The target is the molybdopterin synthase sulfur carrier subunit from Hyoosella rhizosphaerae.

Target sequence: MRLVDDVTVTVRFFAAACRAAGAAEELVTVSEGTLLGELVDSLSVRSDELSRVLSRCQFLVDEEAVSNHDVVLRPGCTVDALPPFAGG

Starting nanobody, numbered sequentially along its chain: QVQLVESGGGLVQAGGSLRLSCAASGSTEIPLLVGWYRQAPGKQRELVATILLDTDPRYADSVKGRFTISRDNAKNTVYLQMNSLKPEDTAVYYCRHGYLDGNTLTAYWGQGTQVTVSS

Predicted starting complex, target first:
Amino acid sequence: MRLVDDVTVTVRFFAAACRAAGAAEELVTVSEGTLLGELVDSLSVRSDELSRVLSRCQFLVDEEAVSNHDVVLRPGCTVDALPPFAGG
Amino acid sequence: QVQLVESGGGLVQAGGSLRLSCAASGSTEIPLLVGWYRQAPGKQRELVATILLDTDPRYADSVKGRFTISRDNAKNTVYLQMNSLKPEDTAVYYCRHGYLDGNTLTAYWGQGTQVTVSS
């Protein structure tokens, strides 16, 4: 049995990322097992500006910094996009 | 619904080459993301190569200059050309496709193909 369930993640965009995304927060639907890097890639196709800003961001998953974008996103997790020198 | 079938794995001597293929069935849509991952025994699965839409491919540092990912959208197939293989490339290689429908991203794994590089 192959069951691929959708999960919801919250993406929060800070500073330049918020301006580029046009929102401070979004709910994004992904399939169970989706990787952080895949989520970031899907957001990057929205516009060149968002792509450029996201390429420079540090990402937190549930408030923990991640250096490895191959991490699996848990259902209901929060992903924060923090541009350099975003300062809160 | 989407099924990914890898082929081309096997045993090869160090310095040799292999070409992996990943054919997708169950959808006529072109994936947003395509990629290859690998997992060696006792290690975490790691990204090897990926393509986002028509952008330039991205590679893990350990394979740059030796591996080339490509896609043939007409055949709904993704390839990994692996040259100058080393024993440390020994792993199960997994194909990965991600599809975007509106704001929903759905991603699939293949079942994996073994690559073994002997010294």
């Amino acid at each position: 049995m192959r069951l691929v369930d959708d999960v919801t993640v919250t993406v929060r965009f800070f500073a330049a990322a918020c301006r580029a995304a046009g929102a401070a927060e979004e709910l994004v639907t992904v399939s169970e097992g989706t990787l952080l890097g895949e989520l970031v890639d899907s957001l990057s196709v929205r516009s060149d500006e968002l792509s450029r800003v996201l390429s420079r961001c540090q990402f937190l998953v549930d408030e923990e910094a991640v250096s490895n974008h191959d991490v699996v996103l848990r259902p209901g997790c929060t992903v924060d996009a923090l541009p350099p020198f975003a300062g809160g | 619904q989407v099924q990914l079938v890898e082929s081309g794995g096997g045993l090869v001597q160090a310095g040799g080459s292999l070409r992996l293929s990943c054919a997708a069935s169950g959808s006529t849509e072109i994936p947003l993301l395509v990629g290859w991952y690998r997992q060696a025994p006792g290690k975490q699965r790691e990204l090897v190569a990926t393509i986002l839409l028509d952008t330039d491919p991205r590679y893990a540092d350990s394979v740059k200059g030796r591996f080339t990912i490509s896609r043939d959208n007409a055949k709904n197939t993704v390839y990994l050309q692996m040259n100058s293989l080393k024993p440390e490339d020994t792993a199960v290689y997994y194909c990965r496709h991600g599809y975007l429908d509106g704001n929903t991203l759905t991603a699939y794994w293949g079942q994996g193909t073994q690559v073994t590089v002997s010294s």

Every structure and binding effect described here is computed, not measured.

The binder's T104, in CDR3, rests against the target's T29. Can I order T104L without worrying about losing binding?

No, binding is predicted to drop, so the starting design remains the incumbent, the best design so far. The mutant cannot be placed reliably on the target, which leaves its contacts unknown. Leucine may simply be too bulky here.

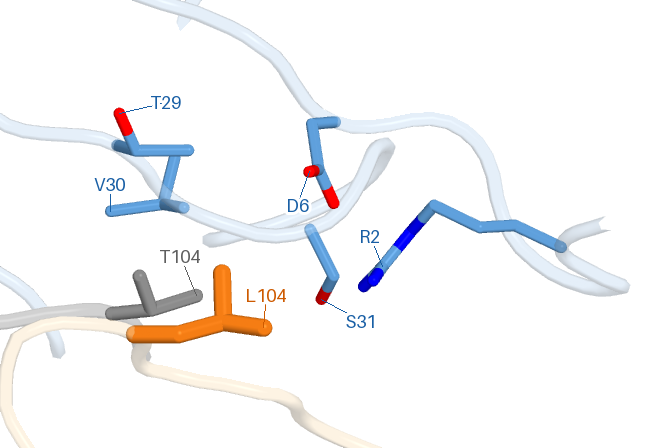
T104L near target residues T29, V30 and S31, with the old side chain gray, the new one orange and the target's residues blue. Here and below, any dashes link polar atoms that lie close in one sampled model; a bond that most other predictions lack is treated as absent in the text.

In CDR3, the binder's L105 makes backbone-to-backbone hydrogen bonds with target T29 and S31 and packs against target E38 and S42. Should L105F be considered a gain-of-binding mutant?

Yes, the predicted gain is large, and it becomes the incumbent. F105 keeps all those contacts and also reaches target T34. The broad aromatic ring probably fills the space between the target's strand and helix better than leucine does.

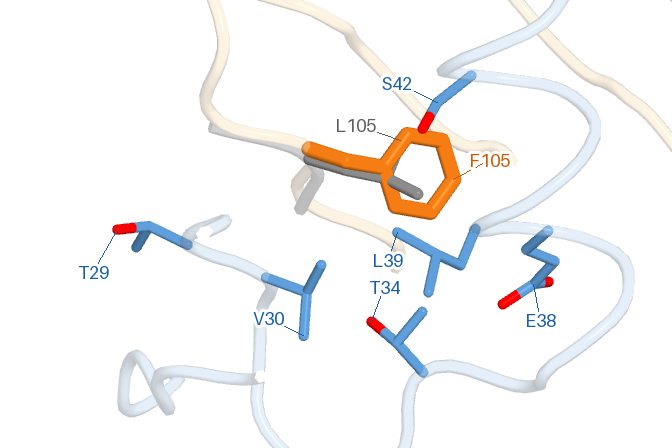
L105F among target residues T29, T34, E38 and S42.

Binder P57, in CDR2, has no lasting target contact, while T104 touches target T29. Could you check whether P57T with T104A gives the target a stronger partner than the incumbent?

Yes, the predicted partner is stronger, and both mutations carry forward. T57 makes no lasting contact either, A104 still touches target T29, and binder L33 loses target D41. These contacts do not explain the gain, and neither mutation can be credited alone.

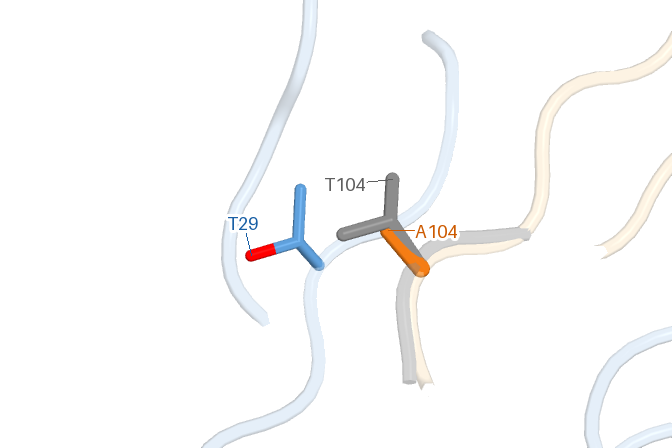
T104A beside target residue T29.

Binder N103, in CDR3, grazes target E26, V28, T29 and R46, while F105 pairs with the target's strand and lies against its T34, E38 and S42. Does N103I with F105V bind more tightly or more loosely than the incumbent?

Far more loosely, by prediction, so both are dropped. No dependable binding arrangement emerges. Valine is probably too short to replace the ring, though N103I may contribute.

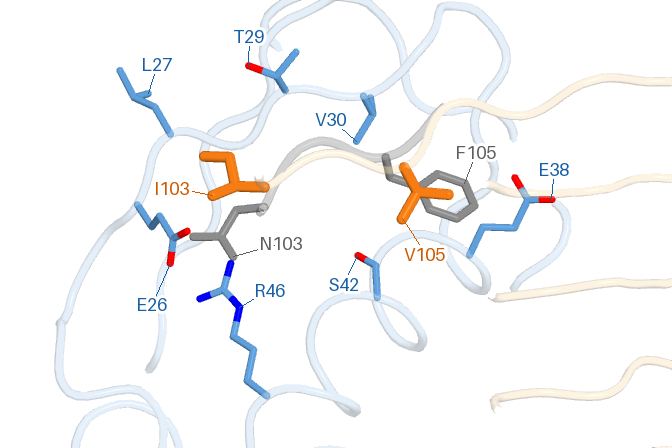
F105V and N103I laid onto the earlier pose, near target E26, T29, E38, S42 and R46.

The binder's R58, in CDR2, forms a salt bridge with target D41, and its L100, in CDR3, brushes target S42 and V45. Is R58E with L100I an upgrade?

No, it is a predicted downgrade, and the incumbent stays. E58 has no stable contact, plausibly because target D41 repels its negative charge. I100 settles against target S42 and V45, but binder L32 loses both. Binder A104 also loses target T29, while binder L33 regains target D41.

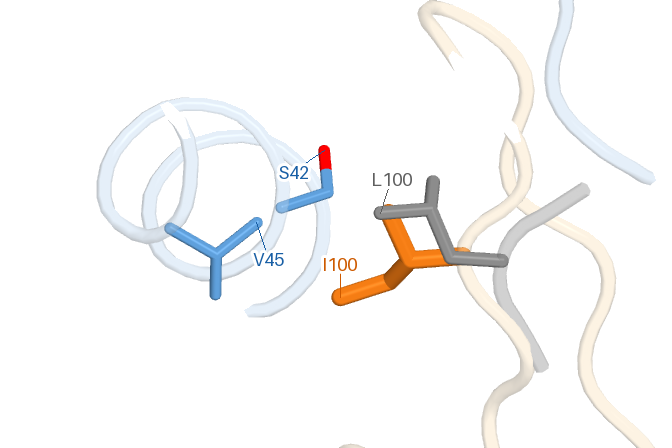
L100I beside target residues S42 and V45.

Binder R96, in CDR3, hydrogen-bonds to the backbone of target G33 and forms a salt bridge with target E38. Can I order R96K without risking binding?

No, binding is expected to fall sharply, so arginine stays. The mutant's position on the target is uncertain. Since lysine keeps the positive charge, the site probably needs the reach and multiple hydrogen-bond donors of arginine's guanidinium group.

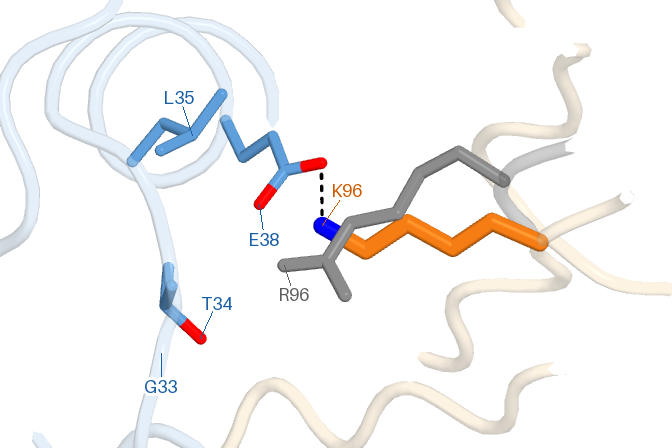
R96K with target residues G33, T34, L35 and E38.

Binder L52, in CDR2, lies on D41 and V45 of the target's helix, and A104 touches target T29. Does L52P with A104V count as a gain-of-binding mutant?

No, it loses predicted binding and is set aside. V104 still meets target T29, but P52 holds only target D41. Binder L53 also loses target V45, while binder L33 regains target D41. Uncovering the hydrophobic V45 may be the cost, although the extra bulk at binder position 104 could matter too.

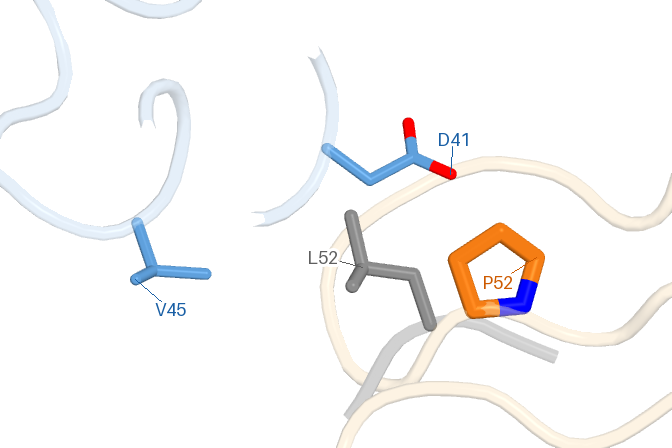
L52P beside target residues D41 and V45.

Binder I30, in CDR1, has no regular target contact, whereas F105 bonds to the target's strand and touches its T34, E38 and S42. Would I30S with F105L give the target a stronger partner?

No, a weaker one is predicted, and the incumbent stands. L105 keeps the backbone bonds and the packing against target E38 and S42, but misses target T34. This mirrors the earlier gain from phenylalanine, though an effect of I30S cannot be excluded.

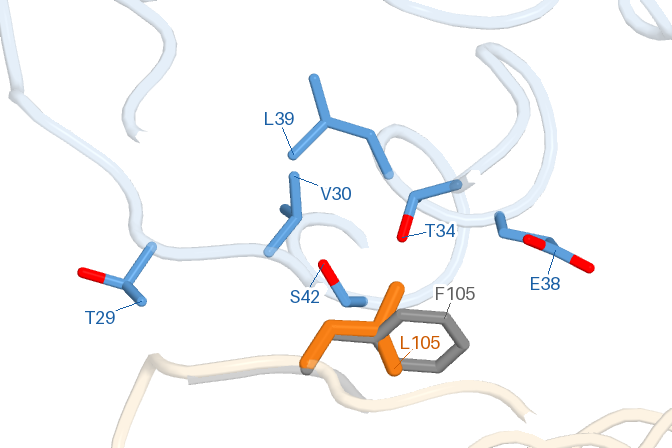
F105L among target residues T29, T34, E38 and S42.

Binder R96 holds target G33 and E38, and N103 skims target E26, V28, T29 and R46. Would you tell me whether R96A with N103H binds more tightly or more loosely?

Much more loosely in the prediction, so neither is kept. The binder adopts a different pose, with A96 against target F85 and H103 just reaching target F14. Losing arginine's polar bonds probably frees it from the original site.

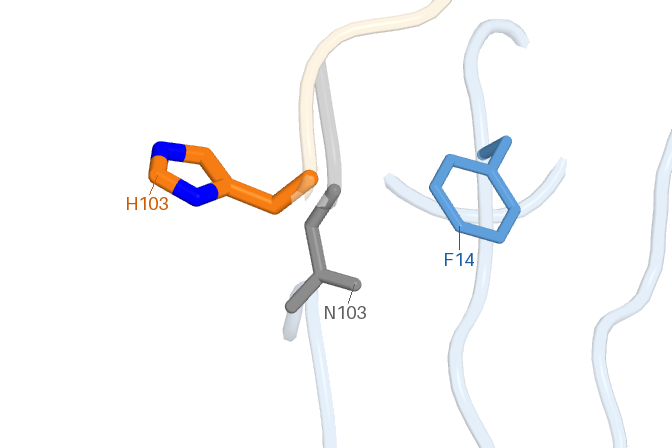
N103H near target F14, with the incumbent laid onto the mutant's pose.

In CDR2, binder L53 leans on target V45, and R58 pairs with the charge of target D41. Is L53S with R58K an upgrade?

Yes, it is a computed upgrade and becomes the incumbent. K58 preserves the salt bridge, while S53 only grazes target V45. Lysine's positive charge appears sufficient here, but no added contact accounts for the improvement, and either mutation could be responsible.

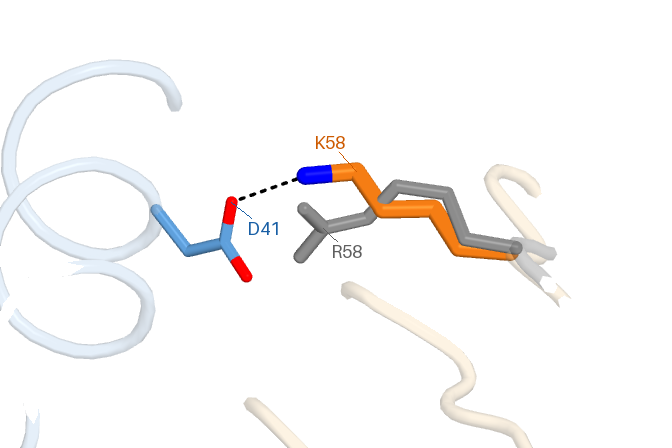
R58K beside target residue D41.

Binder L100 lightly touches target S42 and V45, and F105 sits against target T34, E38 and S42. Can I order L100D with F105T and expect to keep binding?

No, predicted binding drops steeply, and the incumbent is unchanged. There is no trustworthy pose to inspect. Threonine probably leaves the ring's space unfilled, and aspartate may be poorly suited to the neighbourhood of the target's nonpolar V45.

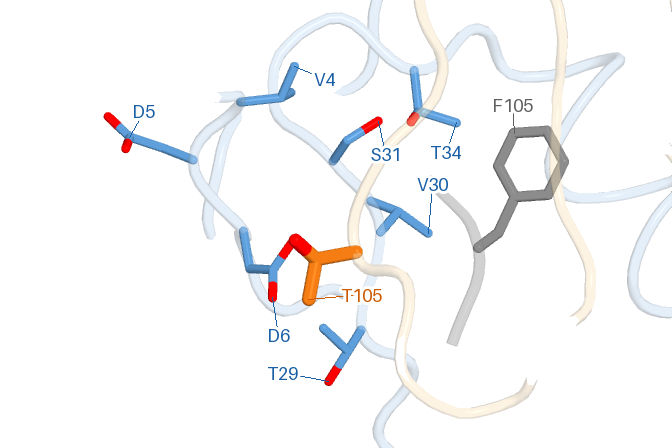
F105T laid onto the earlier pose, near target T29, V30, S31 and T34.

Binder L32, in CDR1, covers target S42 and V45, while K58 bridges to target D41. Should L32Y with K58R be considered a gain-of-binding mutant?

No, the modelled loss is large, so it is discarded. Its placement is unresolved. Arginine at binder position 58 makes the salt bridge in earlier incumbents, so suspicion falls mainly on tyrosine, which may be too large to lie against the helix.

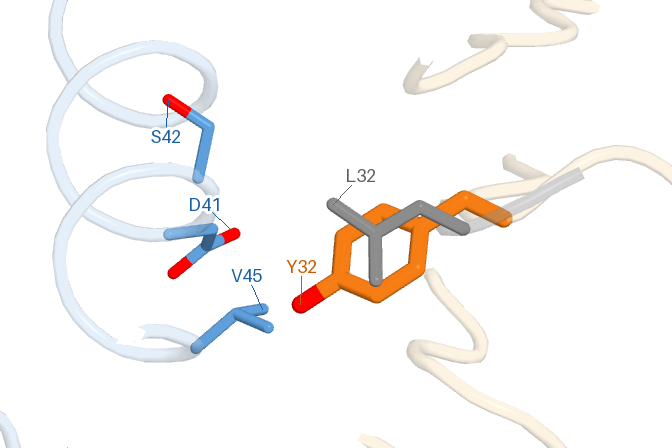
L32Y near target residues D41, S42 and V45.

Binder L52 contacts target D41 and V45, and the F105 ring meets target T34, E38 and S42. Could you check whether L52T with F105I makes a stronger partner?

No, it makes a far weaker one by prediction, and neither mutation carries forward. The complex has no well-defined arrangement. Both replacements are smaller or more compact, and both branch close to the backbone, so packing may suffer at both sites.

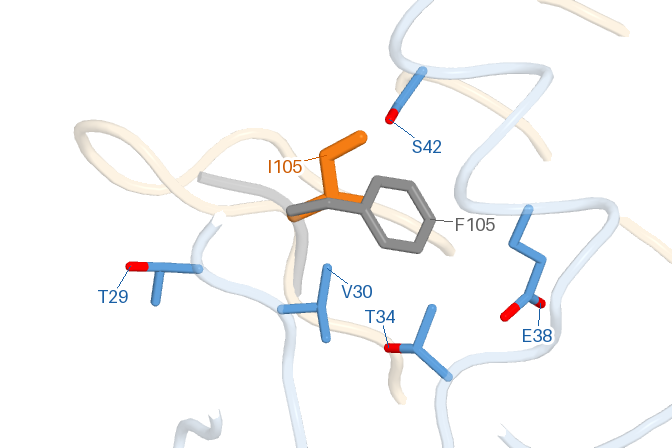
F105I laid onto the earlier pose, among target T29, T34, E38 and S42.

With binder L52 resting on target D41 and V45, does L52H alone bind more tightly or more loosely than the incumbent?

Far more loosely, according to the prediction, so leucine stays. H52 touches target D41 but loses target V45, and binder K58 loses its salt bridge. The polar ring seems both to cover the hydrophobic patch poorly and to disturb the neighbouring charge pair.

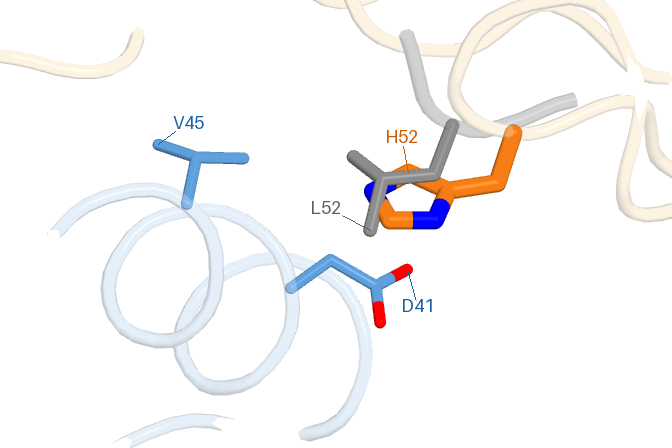
L52H beside target residues D41 and V45.

Binder N103 brushes target E26, V28, T29 and R46, while F105 spans the target's strand and helix. Is N103Q with F105S an upgrade?

No, it is a large predicted downgrade, and the incumbent holds. No reliable contacts can be assigned. Glutamine preserves asparagine's amide, so exchanging the aromatic ring for a small, polar serine is the likelier cause.

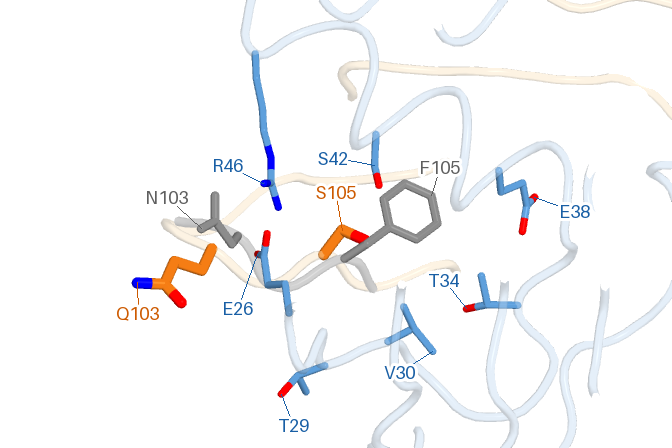
F105S and N103Q laid onto the earlier pose, near target E26, T29, T34, E38 and S42.

Binder L52 touches target D41 and V45, and Y108, in CDR3, lies against target V4. Can I order L52I with Y108R without worrying about binding?

No, a large drop is expected, so both are left behind. I52 retains only target D41, R108 finds no steady partner, and binder Q1 loses target M1 and L3. Weaker hydrophobic packing at the target's helix, its N-terminus or both may explain the result.

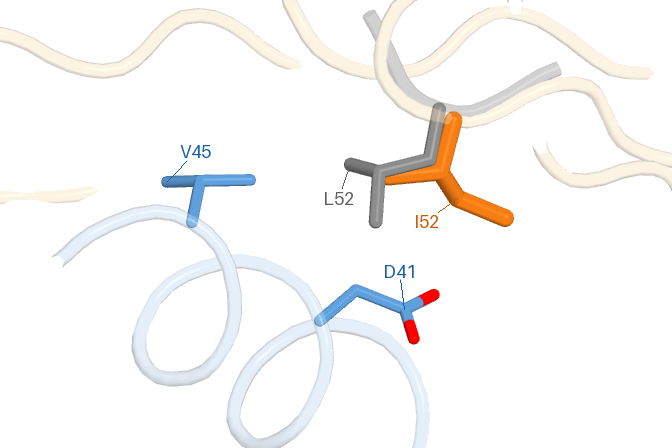
L52I beside target residues D41 and V45.

In CDR3, binder T106 packs against target S31, and the backbone of A107 hydrogen-bonds to that same serine. Is T106Q with A107M a gain-of-binding mutant?

No, it is predicted to lose binding heavily, and the incumbent remains. Its pose is too uncertain to interpret, but the longer side chains may crowd the close pairing between CDR3 and the target's strand.

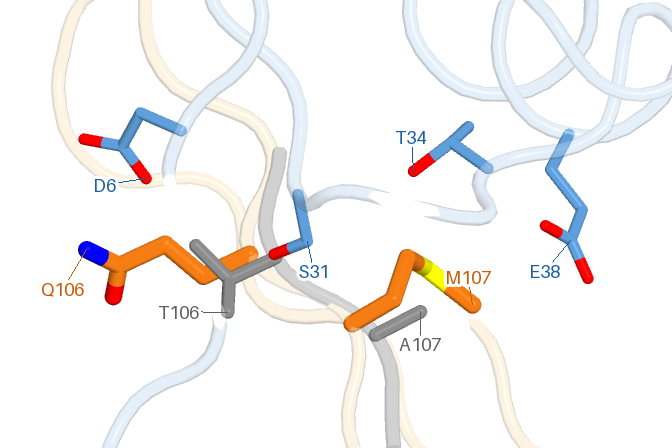
A107M and T106Q near target residues D6, S31, T34 and E38.

Which design comes out best overall?

It carries L53S, P57T, R58K, T104A and L105F. It is predicted to bind far better than the starting design, with a confidently modelled interface.

Final sequence: QVQLVESGGGLVQAGGSLRLSCAASGSTEIPLLVGWYRQAPGKQRELVATILSDTDTKYADSVKGRFTISRDNAKNTVYLQMNSLKPEDTAVYYCRHGYLDGNAFTAYWGQGTQVTVSS

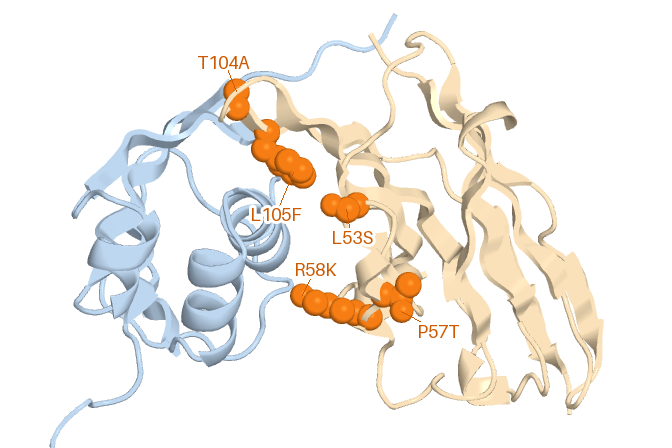
The whole final complex, with the target pale blue, the binder pale orange and the side chains that differ from the start as orange spheres.

What does this target want from a binder?

The predictions favor a CDR3 that bonds to the target's strand at T29 and S31 through the backbone of binder positions 105 and 107. Phenylalanine at 105, reaching target T34, E38 and S42, supplies the clearest gain. Small residues seem preferable at binder positions 104, 106 and 107, though most of that evidence comes from paired mutations.

They also favor positive charges facing the helix's acidic residues: arginine at binder position 96 for target E38 and the G33 backbone, and lysine or arginine at 58 for target D41. Leucines at binder positions 32 and 52 cover target V45, while binder Q1, Y108 and W109 engage the target's N-terminus.

The single mutations argue against leucine at binder position 104, lysine at 96 and histidine at 52. The paired ones suggest also avoiding smaller side chains at 105, a negative charge at 58, extra bulk at 32, and replacements at 52 that give up target V45.